Student: The target is a Post-SET domain-containing protein from Bacillaceae: MENFPLLIDVLPTLSNRIKDYFISKSEFELANQVDNLQIKGLCECGDPDCGSFYLSQNVDNEDKLEFFSFEGIGTIEVYKGKIGFIEVFPSSEGYQIRSILKKEGFSY

The starting design is an 86-residue minibinder: NPNIKAHVSVELAIRIVTYIEKKMTEVTIQIIDILVFGDPGSAAGKAELAKLTKQFNVKFGRYKRYRLVLQAAKEEEAERKRKKNQ

Structure prediction before any mutation:
Amino acid sequence: MENFPLLIDVLPTLSNRIKDYFISKSEFELANQVDNLQIKGLCECGDPDCGSFYLSQNVDNEDKLEFFSFEGIGTIEVYKGKIGFIEVFPSSEGYQIRSILKKEGFSY
Amino acid sequence: NPNIKAHVSVELAIRIVTYIEKKMTEVTIQIIDILVFGDPGSAAGKAELAKLTKQFNVKFGRYKRYRLVLQAAKEEEAERKRKKNQ
């Protein structure tokens, strides 16, 4: 769906932290994607405090995967240069993120 | 797997793999509880088993990927040690 909300609008603090993280790693092409990322859906793993979510960029499971550690709270999955998934491990932050995304209408 | 590049420590990758193994075990136990002690043939049992199976499959897909990430992290660490010794 082309109507997915922007990450920066829904989770502005997280969005800016991700951008700054990539800048700090000199990953400027990835940093430049962040303001245009759209949230497609919540992770369907079933954990109530999992803050993980999918982004709308089309990725192929067979694409080259780069896997980045993100400030001790999770990871960022990059598929052939496209940011595709944000992992936020179960935590108070994960619960807060999941709660915000549910208020935006995401569920599973 | 040559298609994976890890930008994470071996220690962090191990923690992630171990965490997912734990969560998969928890889902497996819930499935077994229904199959052994519940009513798996009922409409409610079938629906709950289908939900849990989907949750397991999501976790398993992530688990397989993190196992490959762990392998890549180990190879990257070994490569760094070799270059350091030159």
């Amino acid at each position: 769906m082309e109507n997915f909300p922007l990450l920066i609008d829904v989770l502005p603090t997280l969005s800016n932290r991700i951008k700054d993280y990539f800048i700090s790693k000199s990953e400027f092409e990835l940093a430049n994607q962040v303001d245009n990322l759209q949230i497609k859906g919540l992770c369907e793993c079933g954990d109530p405090d999992c803050g993980s979510f999918y982004l709308s960029q089309n990725v192929d499971n067979e694409d080259k995967l780069e896997f980045f550690s993100f400030e001790g709270i999770g990871t960022i999955e990059v598929y052939k240069g496209k940011i595709g998934f944000i992992e936020v491990f179960p935590s108070s932050e994960g619960y807060q993120i999941r709660s915000i995304l549910k208020k935006e209408g995401f569920s599973y | 797997n040559p298609n994976i590049k890890a930008h994470v420590s071996v220690e962090l990758a191990i923690r992630i793999v171990t965490y997912i193994e734990k969560k998969m075990t928890e889902v497996t136990i819930q499935i077994i509880d229904i199959l052994v002690f519940g009513d798996p043939g009922s409409a409610a049992g079938k629906a709950e088993l289908a939900k849990l199976t989907k949750q397991f499959n999501v976790k398993f897909g992530r688990y397989k990927r993190y196992r490959l990430v762990l392998q890549a992290a180990k190879e990257e660490e070994a490569e760094r040690k070799r270059k350091k010794n030159q």

What does the site look like?

Tutor: The binder's first strand pairs with the backbone of target Leu65 and Phe67. Its two helices meet hydrophobic surface at target Cys45, Phe67, Phe89 and Pro90, among the acidic Glu44, Asp47 and Glu87. All the structures and binding effects here come from calculation, not experiment.

Student: The starting design is our first reference. What does H7N/Q55N/K59R do?

Tutor: Binder His7 pairs with target Phe67 and touches Phe68, Gln55 rests on target Cys45 and Gly46, and Lys59 bonds to the target's Cys45 backbone and Asp47. Predicted binding is about the same. All three replacements make backbone hydrogen bonds to the target, and Asn55 also reaches target Tyr108, perhaps offsetting the salt bridge lost at position 59.

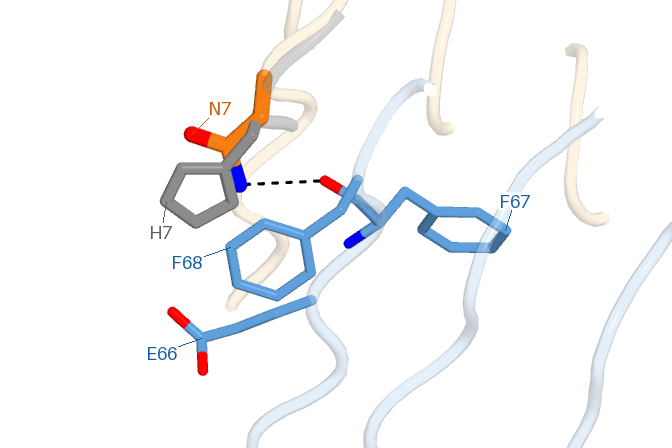
H7N beside target Glu66, Phe67 and Phe68, with the old side chain gray, the new one orange and target residues blue. Here and below, any dashes link polar atoms that lie close in one sampled model; the text counts only contacts that most of the models share.

Student: Binder Ile16, in the first helix, lies against target Phe89. How does I16E fare?

Tutor: The calculation has no real preference. Glu16 still touches that ring, and its closeness to the like-charged target Glu87 seems tolerated.

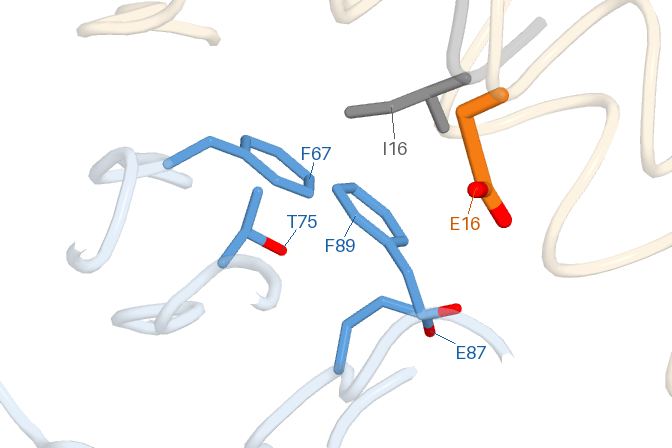
I16E with target Phe67, Thr75, Glu87 and Phe89.

Student: And N3D, where the binder's loop makes a backbone hydrogen bond with target Leu65?

Tutor: No gain or loss is predicted. Asp3 keeps the bond, probably because it involves only main-chain atoms.

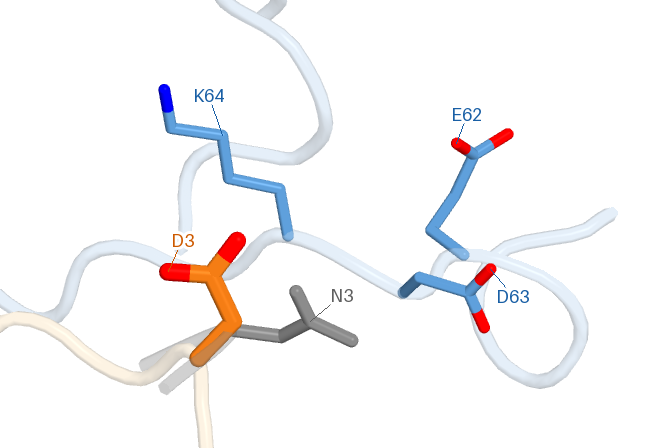
N3D near target Glu62, Asp63 and Lys64.

Student: What about A6M/V8Y/K54Y?

Tutor: Binder Ala6 grazes target Phe67, Val8 touches target Ser69, and Lys54 forms a salt bridge with target Glu44. The set is predicted to weaken binding. Met6 adds little, Tyr8 spreads over target Phe67, Phe68, Ser69 and Thr75, and Tyr54 hydrogen-bonds to Glu44. Losing the charge pair may outweigh the added packing, though no edit is isolated.

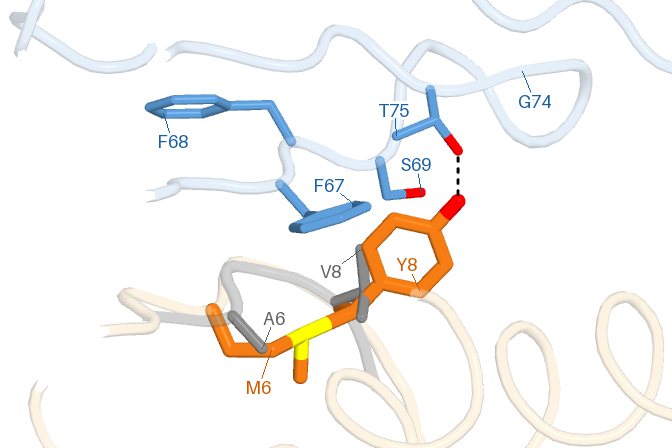
V8Y and A6M with target Phe67, Phe68, Ser69 and Thr75.

Student: Binder Arg65, in the second helix, leans on target Leu65 and Tyr79. What happens with R65Q?

Tutor: It is predicted to bind about as well. Gln65 settles against target Phe67, apparently an even trade.

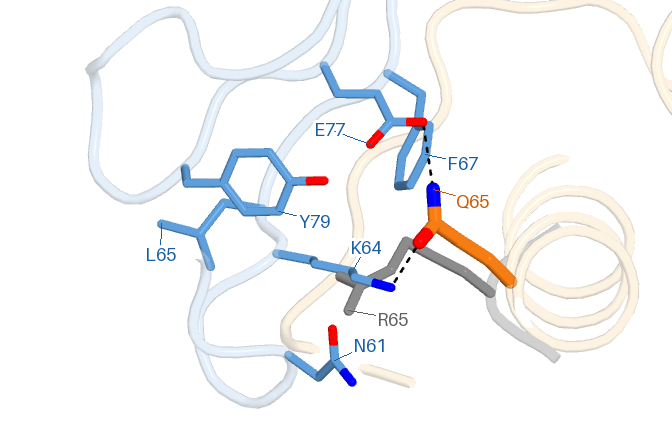
R65Q among target Leu65, Phe67, Glu77 and Tyr79.

Student: How does the round with I4M/K54R/V58L go?

Tutor: Binder Ile4 touches target Leu65, Lys54 pairs with target Glu44, and Val58 covers target Glu44 and Cys45. The combination is disfavored by the calculation. Met4 shifts to target Phe67, Arg54 keeps the salt bridge, and Leu58 touches only Glu44. Poorer packing at Cys45 or Leu65 could be responsible.

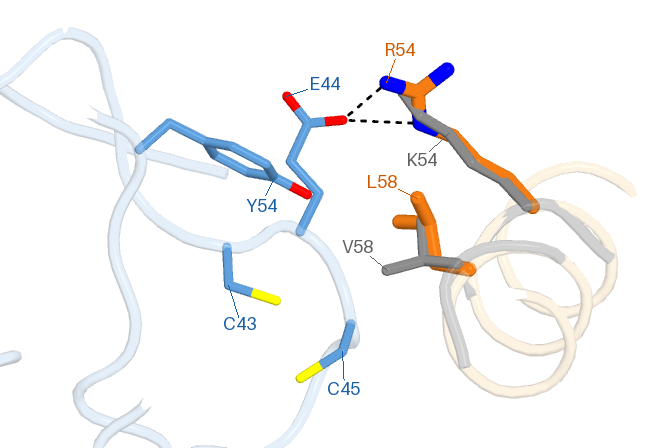
V58L and K54R beside target Cys43, Glu44 and Cys45.

Student: And K5W/A6I/V58F?

Tutor: Binder Lys5 pairs with the backbone of target Leu65 and Phe67 and lies against Glu66; Ala6 and Val58 sit as before. These edits are predicted to destabilize the complex. Phe58 covers target Cys43 through Cys45, but Trp5 and Ile6 hold no lasting contact, and binder Asn3 and His7 lose their backbone bonds. The unzipped strand is the likely cost, whichever edit causes it.

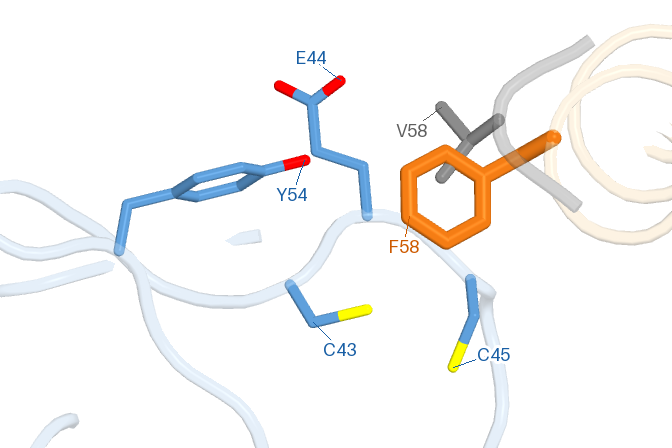
V58F with target Cys43, Glu44, Cys45 and Tyr54.

Student: What comes of I4K/H7R/Q55I?

Tutor: Binder Ile4 and His7 lie along target Leu65, Phe67 and Phe68, while Gln55 meets target Cys45 and Gly46. This variant is predicted to bind worse. Its placement on the target is too uncertain for contacts to explain why.

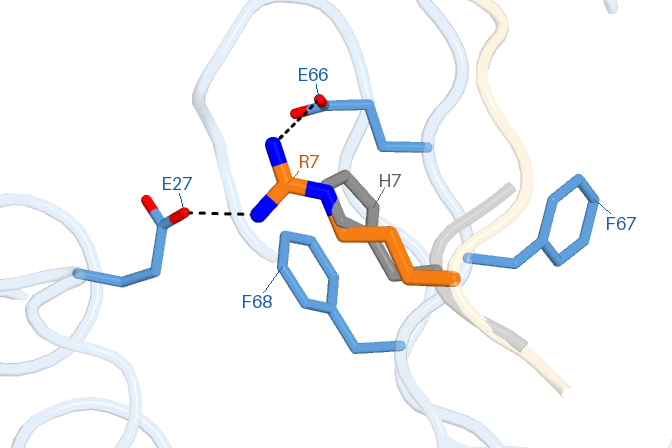
H7R with target Glu27, Glu66, Phe67 and Phe68.

Student: Binder Glu21 has no consistent contact with the target. What does E21M do?

Tutor: It leaves predicted binding essentially unchanged. Met21 also stays off the interface, which probably explains that.

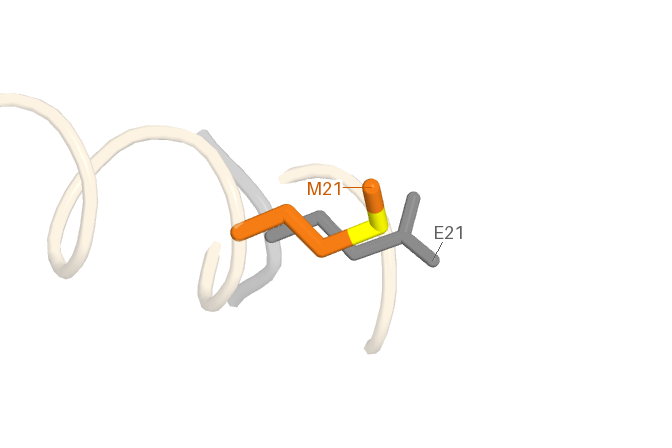
E21M, with no target residue near enough to draw.

Student: What about N3W, at the backbone bond to target Leu65?

Tutor: It is neither favored nor disfavored by the calculation. Trp3 keeps the bond, as aspartate does, suggesting that this side chain matters little.

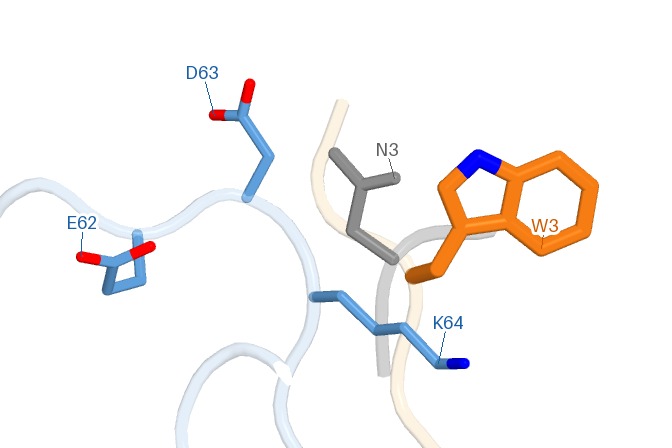
N3W near target Glu62, Asp63 and Lys64.

Student: Binder Lys59 hydrogen-bonds to the backbone of target Cys45 and pairs with Asp47. How does K59W fare?

Tutor: It is predicted to strengthen binding greatly, and becomes the reference. Trp59 gives up the salt bridge but keeps the hydrogen bond and rests against target Cys45 and Pro90. Binder Tyr19 now reaches target Phe89, and binder Arg62 reaches target Cys45 and Ser52. An indole offers both a hydrogen-bond donor and a broad nonpolar face, which plausibly suits these loops.

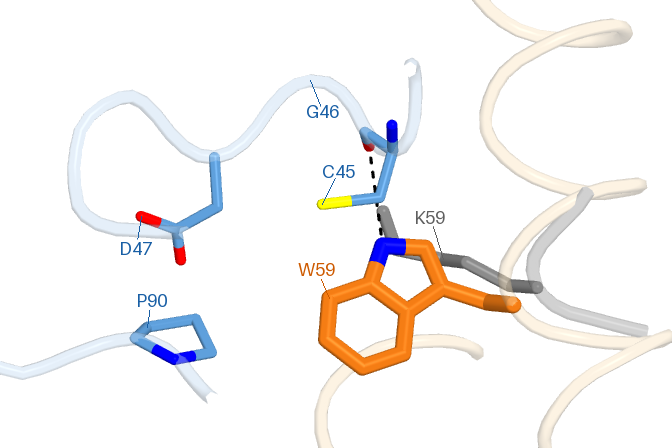
K59W beside target Cys45, Gly46, Asp47 and Pro90.

Student: With Trp59 carried forward, what does R62I/Y66L/V69F do?

Tutor: Binder Arg62 has those contacts and a salt bridge to target Glu87. Binder Tyr66 touches target Phe67 and Phe89 and hydrogen-bonds to Thr75 and Glu87, while binder Val69 meets Phe67. The result is a large predicted loss. Ile62 hardly reaches the target, Leu66 retains only Phe67, and Trp59 leaves Pro90. Phe69 packs more widely, but apparently cannot make up for the missing polar bonds.

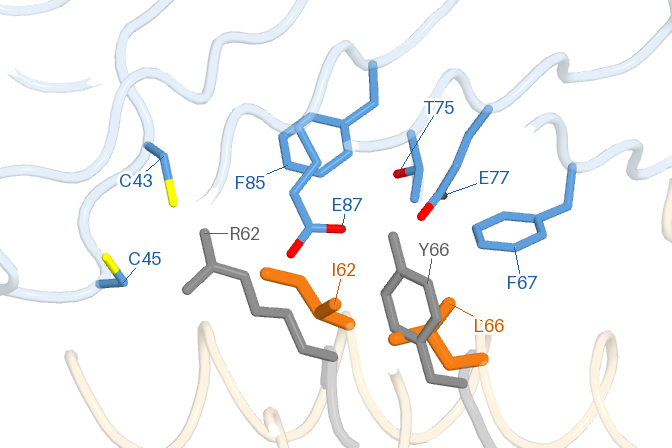
Y66L and R62I with target Cys45, Phe67, Thr75, Phe85 and Glu87.

Student: And V69A, at that contact with target Phe67?

Tutor: Predicted binding holds level, so the reference keeps valine. Ala69 still touches the ring, so a methyl group may suffice.

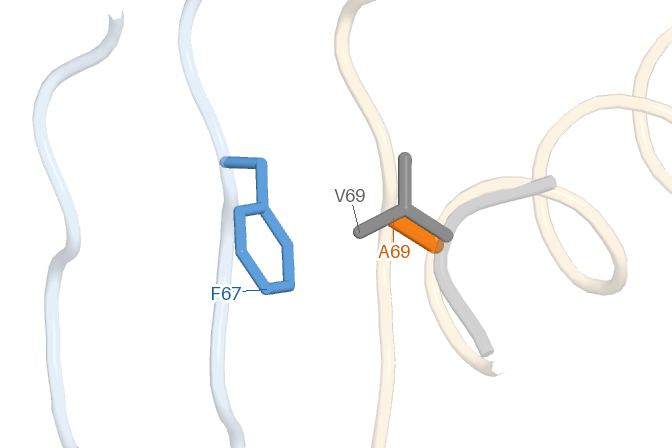
V69A beside target Phe67.

Student: What happens with W59L, where the indole meets target Cys45 and Pro90?

Tutor: It is predicted to bind far worse. Leu59 touches Cys45 but loses the backbone hydrogen bond and Pro90. Being hydrophobic seems insufficient without tryptophan's reach and donor group.

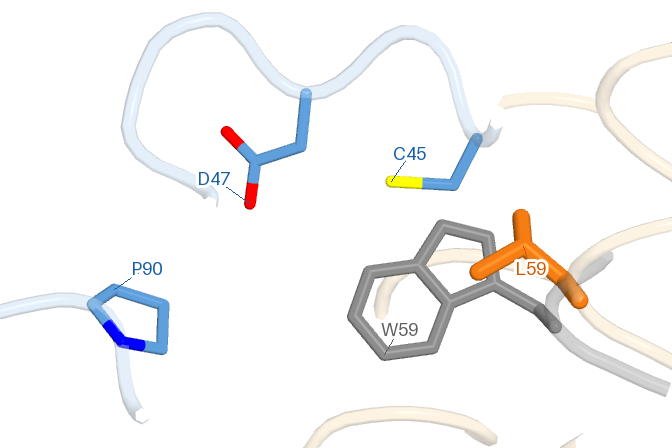
W59L with target Cys45, Asp47 and Pro90.

Student: How about R62W, replacing the arginine that bonds to target Ser52 and Glu87?

Tutor: The calculation strongly disfavors it. Trp62 lies against target Cys43, Cys45 and Phe85, but makes neither polar bond. Binder Arg65 also loses a salt bridge to Glu87, and Trp59 slips off target Pro90. Leaving that carboxylate without a positive partner is probably costly.

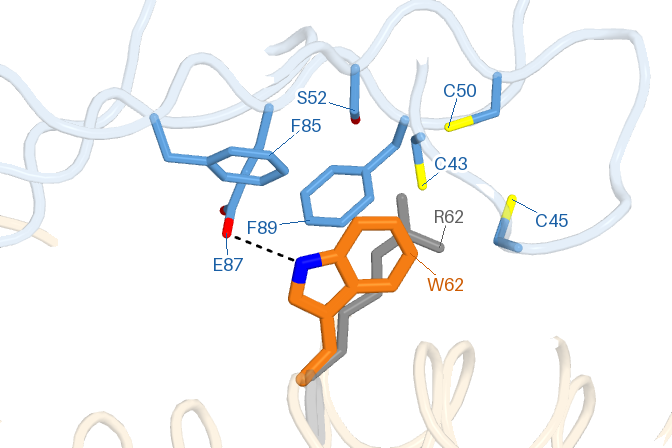
R62W among target Cys43, Cys45, Ser52, Phe85 and Glu87.

Student: What does the round with I4V/R62K/V69A show?

Tutor: Beforehand, binder Ile4 touches target Leu65, Arg62 engages target Cys45, Ser52 and Glu87, and Val69 touches target Phe67. Together the edits are predicted to stabilize the complex, and all three enter the reference. Val4 and Ala69 contact Phe67, while Lys62 lies against Glu87 and keeps the salt bridge. Binder Trp59 gains target Phe89, and binder Arg65 and Tyr66 gain hydrogen bonds to target Tyr79 and Glu77, respectively. Smaller side chains may let the helix settle better. V69A alone makes no predicted difference, and the credit can't be assigned to any one edit.

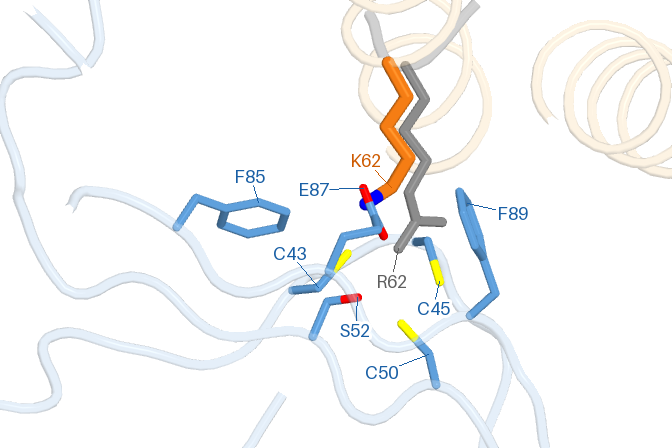
R62K among target Cys45, Ser52, Phe85, Glu87 and Phe89.

Student: Binder Tyr66 now touches target Phe67, Thr75 and Phe89, with hydrogen bonds to Thr75 and Glu77. What about Y66H?

Tutor: Little change in binding is predicted, and tyrosine stays. His66 keeps only the packing against Phe67 and Thr75, so the hydroxyl's bonds appear dispensable.

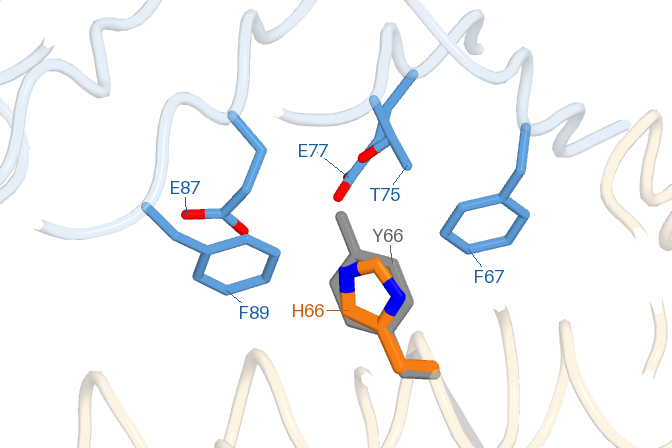
Y66H with target Phe67, Thr75, Glu77 and Phe89.

Student: And K62V, at the salt bridge to target Glu87?

Tutor: That is predicted to weaken binding sharply. Val62 only brushes Glu87, and binder Ile20 and Trp59 lose target Phe89. Like the isoleucine and tryptophan variants, it suggests that this position needs a long, positive side chain.

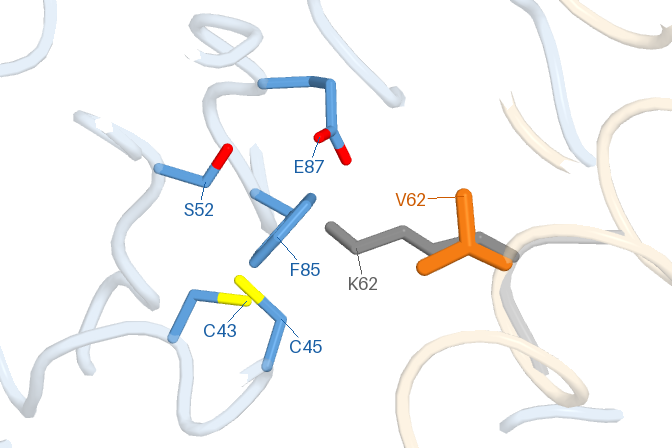
K62V with target Cys45, Ser52, Phe85 and Glu87.

Student: Binder Lys23 pairs with target Asp47. How does K23R fare?

Tutor: The calculation rates them about equal, so lysine stays. Arg23 keeps the salt bridge and adds some packing against Asp47; either cation seems to serve.

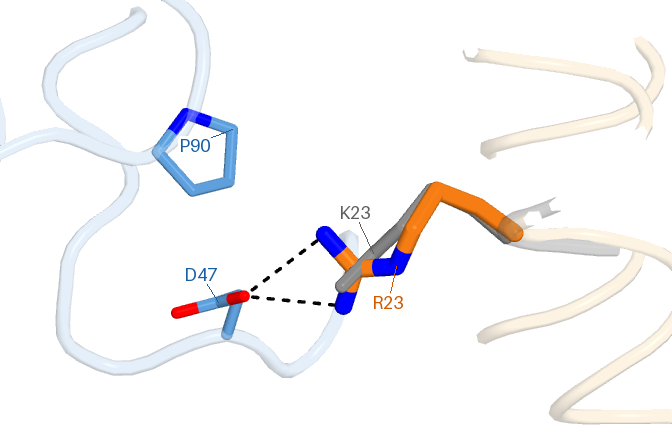
K23R beside target Asp47 and Pro90.

Student: Which design comes out best overall?

Tutor: The one carrying I4V/K59W/R62K/V69A, which has a confidently modelled interface and is predicted to bind far better than the start: NPNVKAHVSVELAIRIVTYIEKKMTEVTIQIIDILVFGDPGSAAGKAELAKLTKQFNVWFGKYKRYRLALQAAKEEEAERKRKKNQ

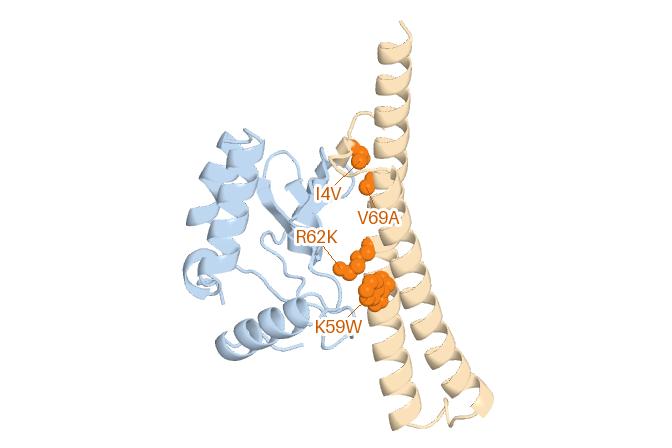
The final complex, with the target pale blue, the binder pale orange and side chains that differ from the start as orange spheres.

Student: So what does this target want from a binder?

Tutor: The predictions most clearly favor tryptophan at binder position 59, bonding to the backbone of target Cys45 and covering Phe89 and Pro90, and lysine or arginine at binder position 62, facing target Glu87. Leucine at 59, or a hydrophobic residue at 62, brings a large predicted loss.

They also appear to favor an intact binder strand paired with target Leu65 and Phe67. Small side chains at binder positions 4 and 69 are enough against Phe67, and positions 3, 16, 21, 23, 65 and 66 each tolerate the single edits tried. Combinations that enlarge binder Val58 along with strand residues, or that replace binder Lys54 with tyrosine while enlarging Ala6 and Val8, are disfavored by the calculation, though the individual causes are unresolved. Overall, the predictions favor added packing when the strand pairing and the charge pair at target Glu87 survive, but extra contact alone guarantees nothing.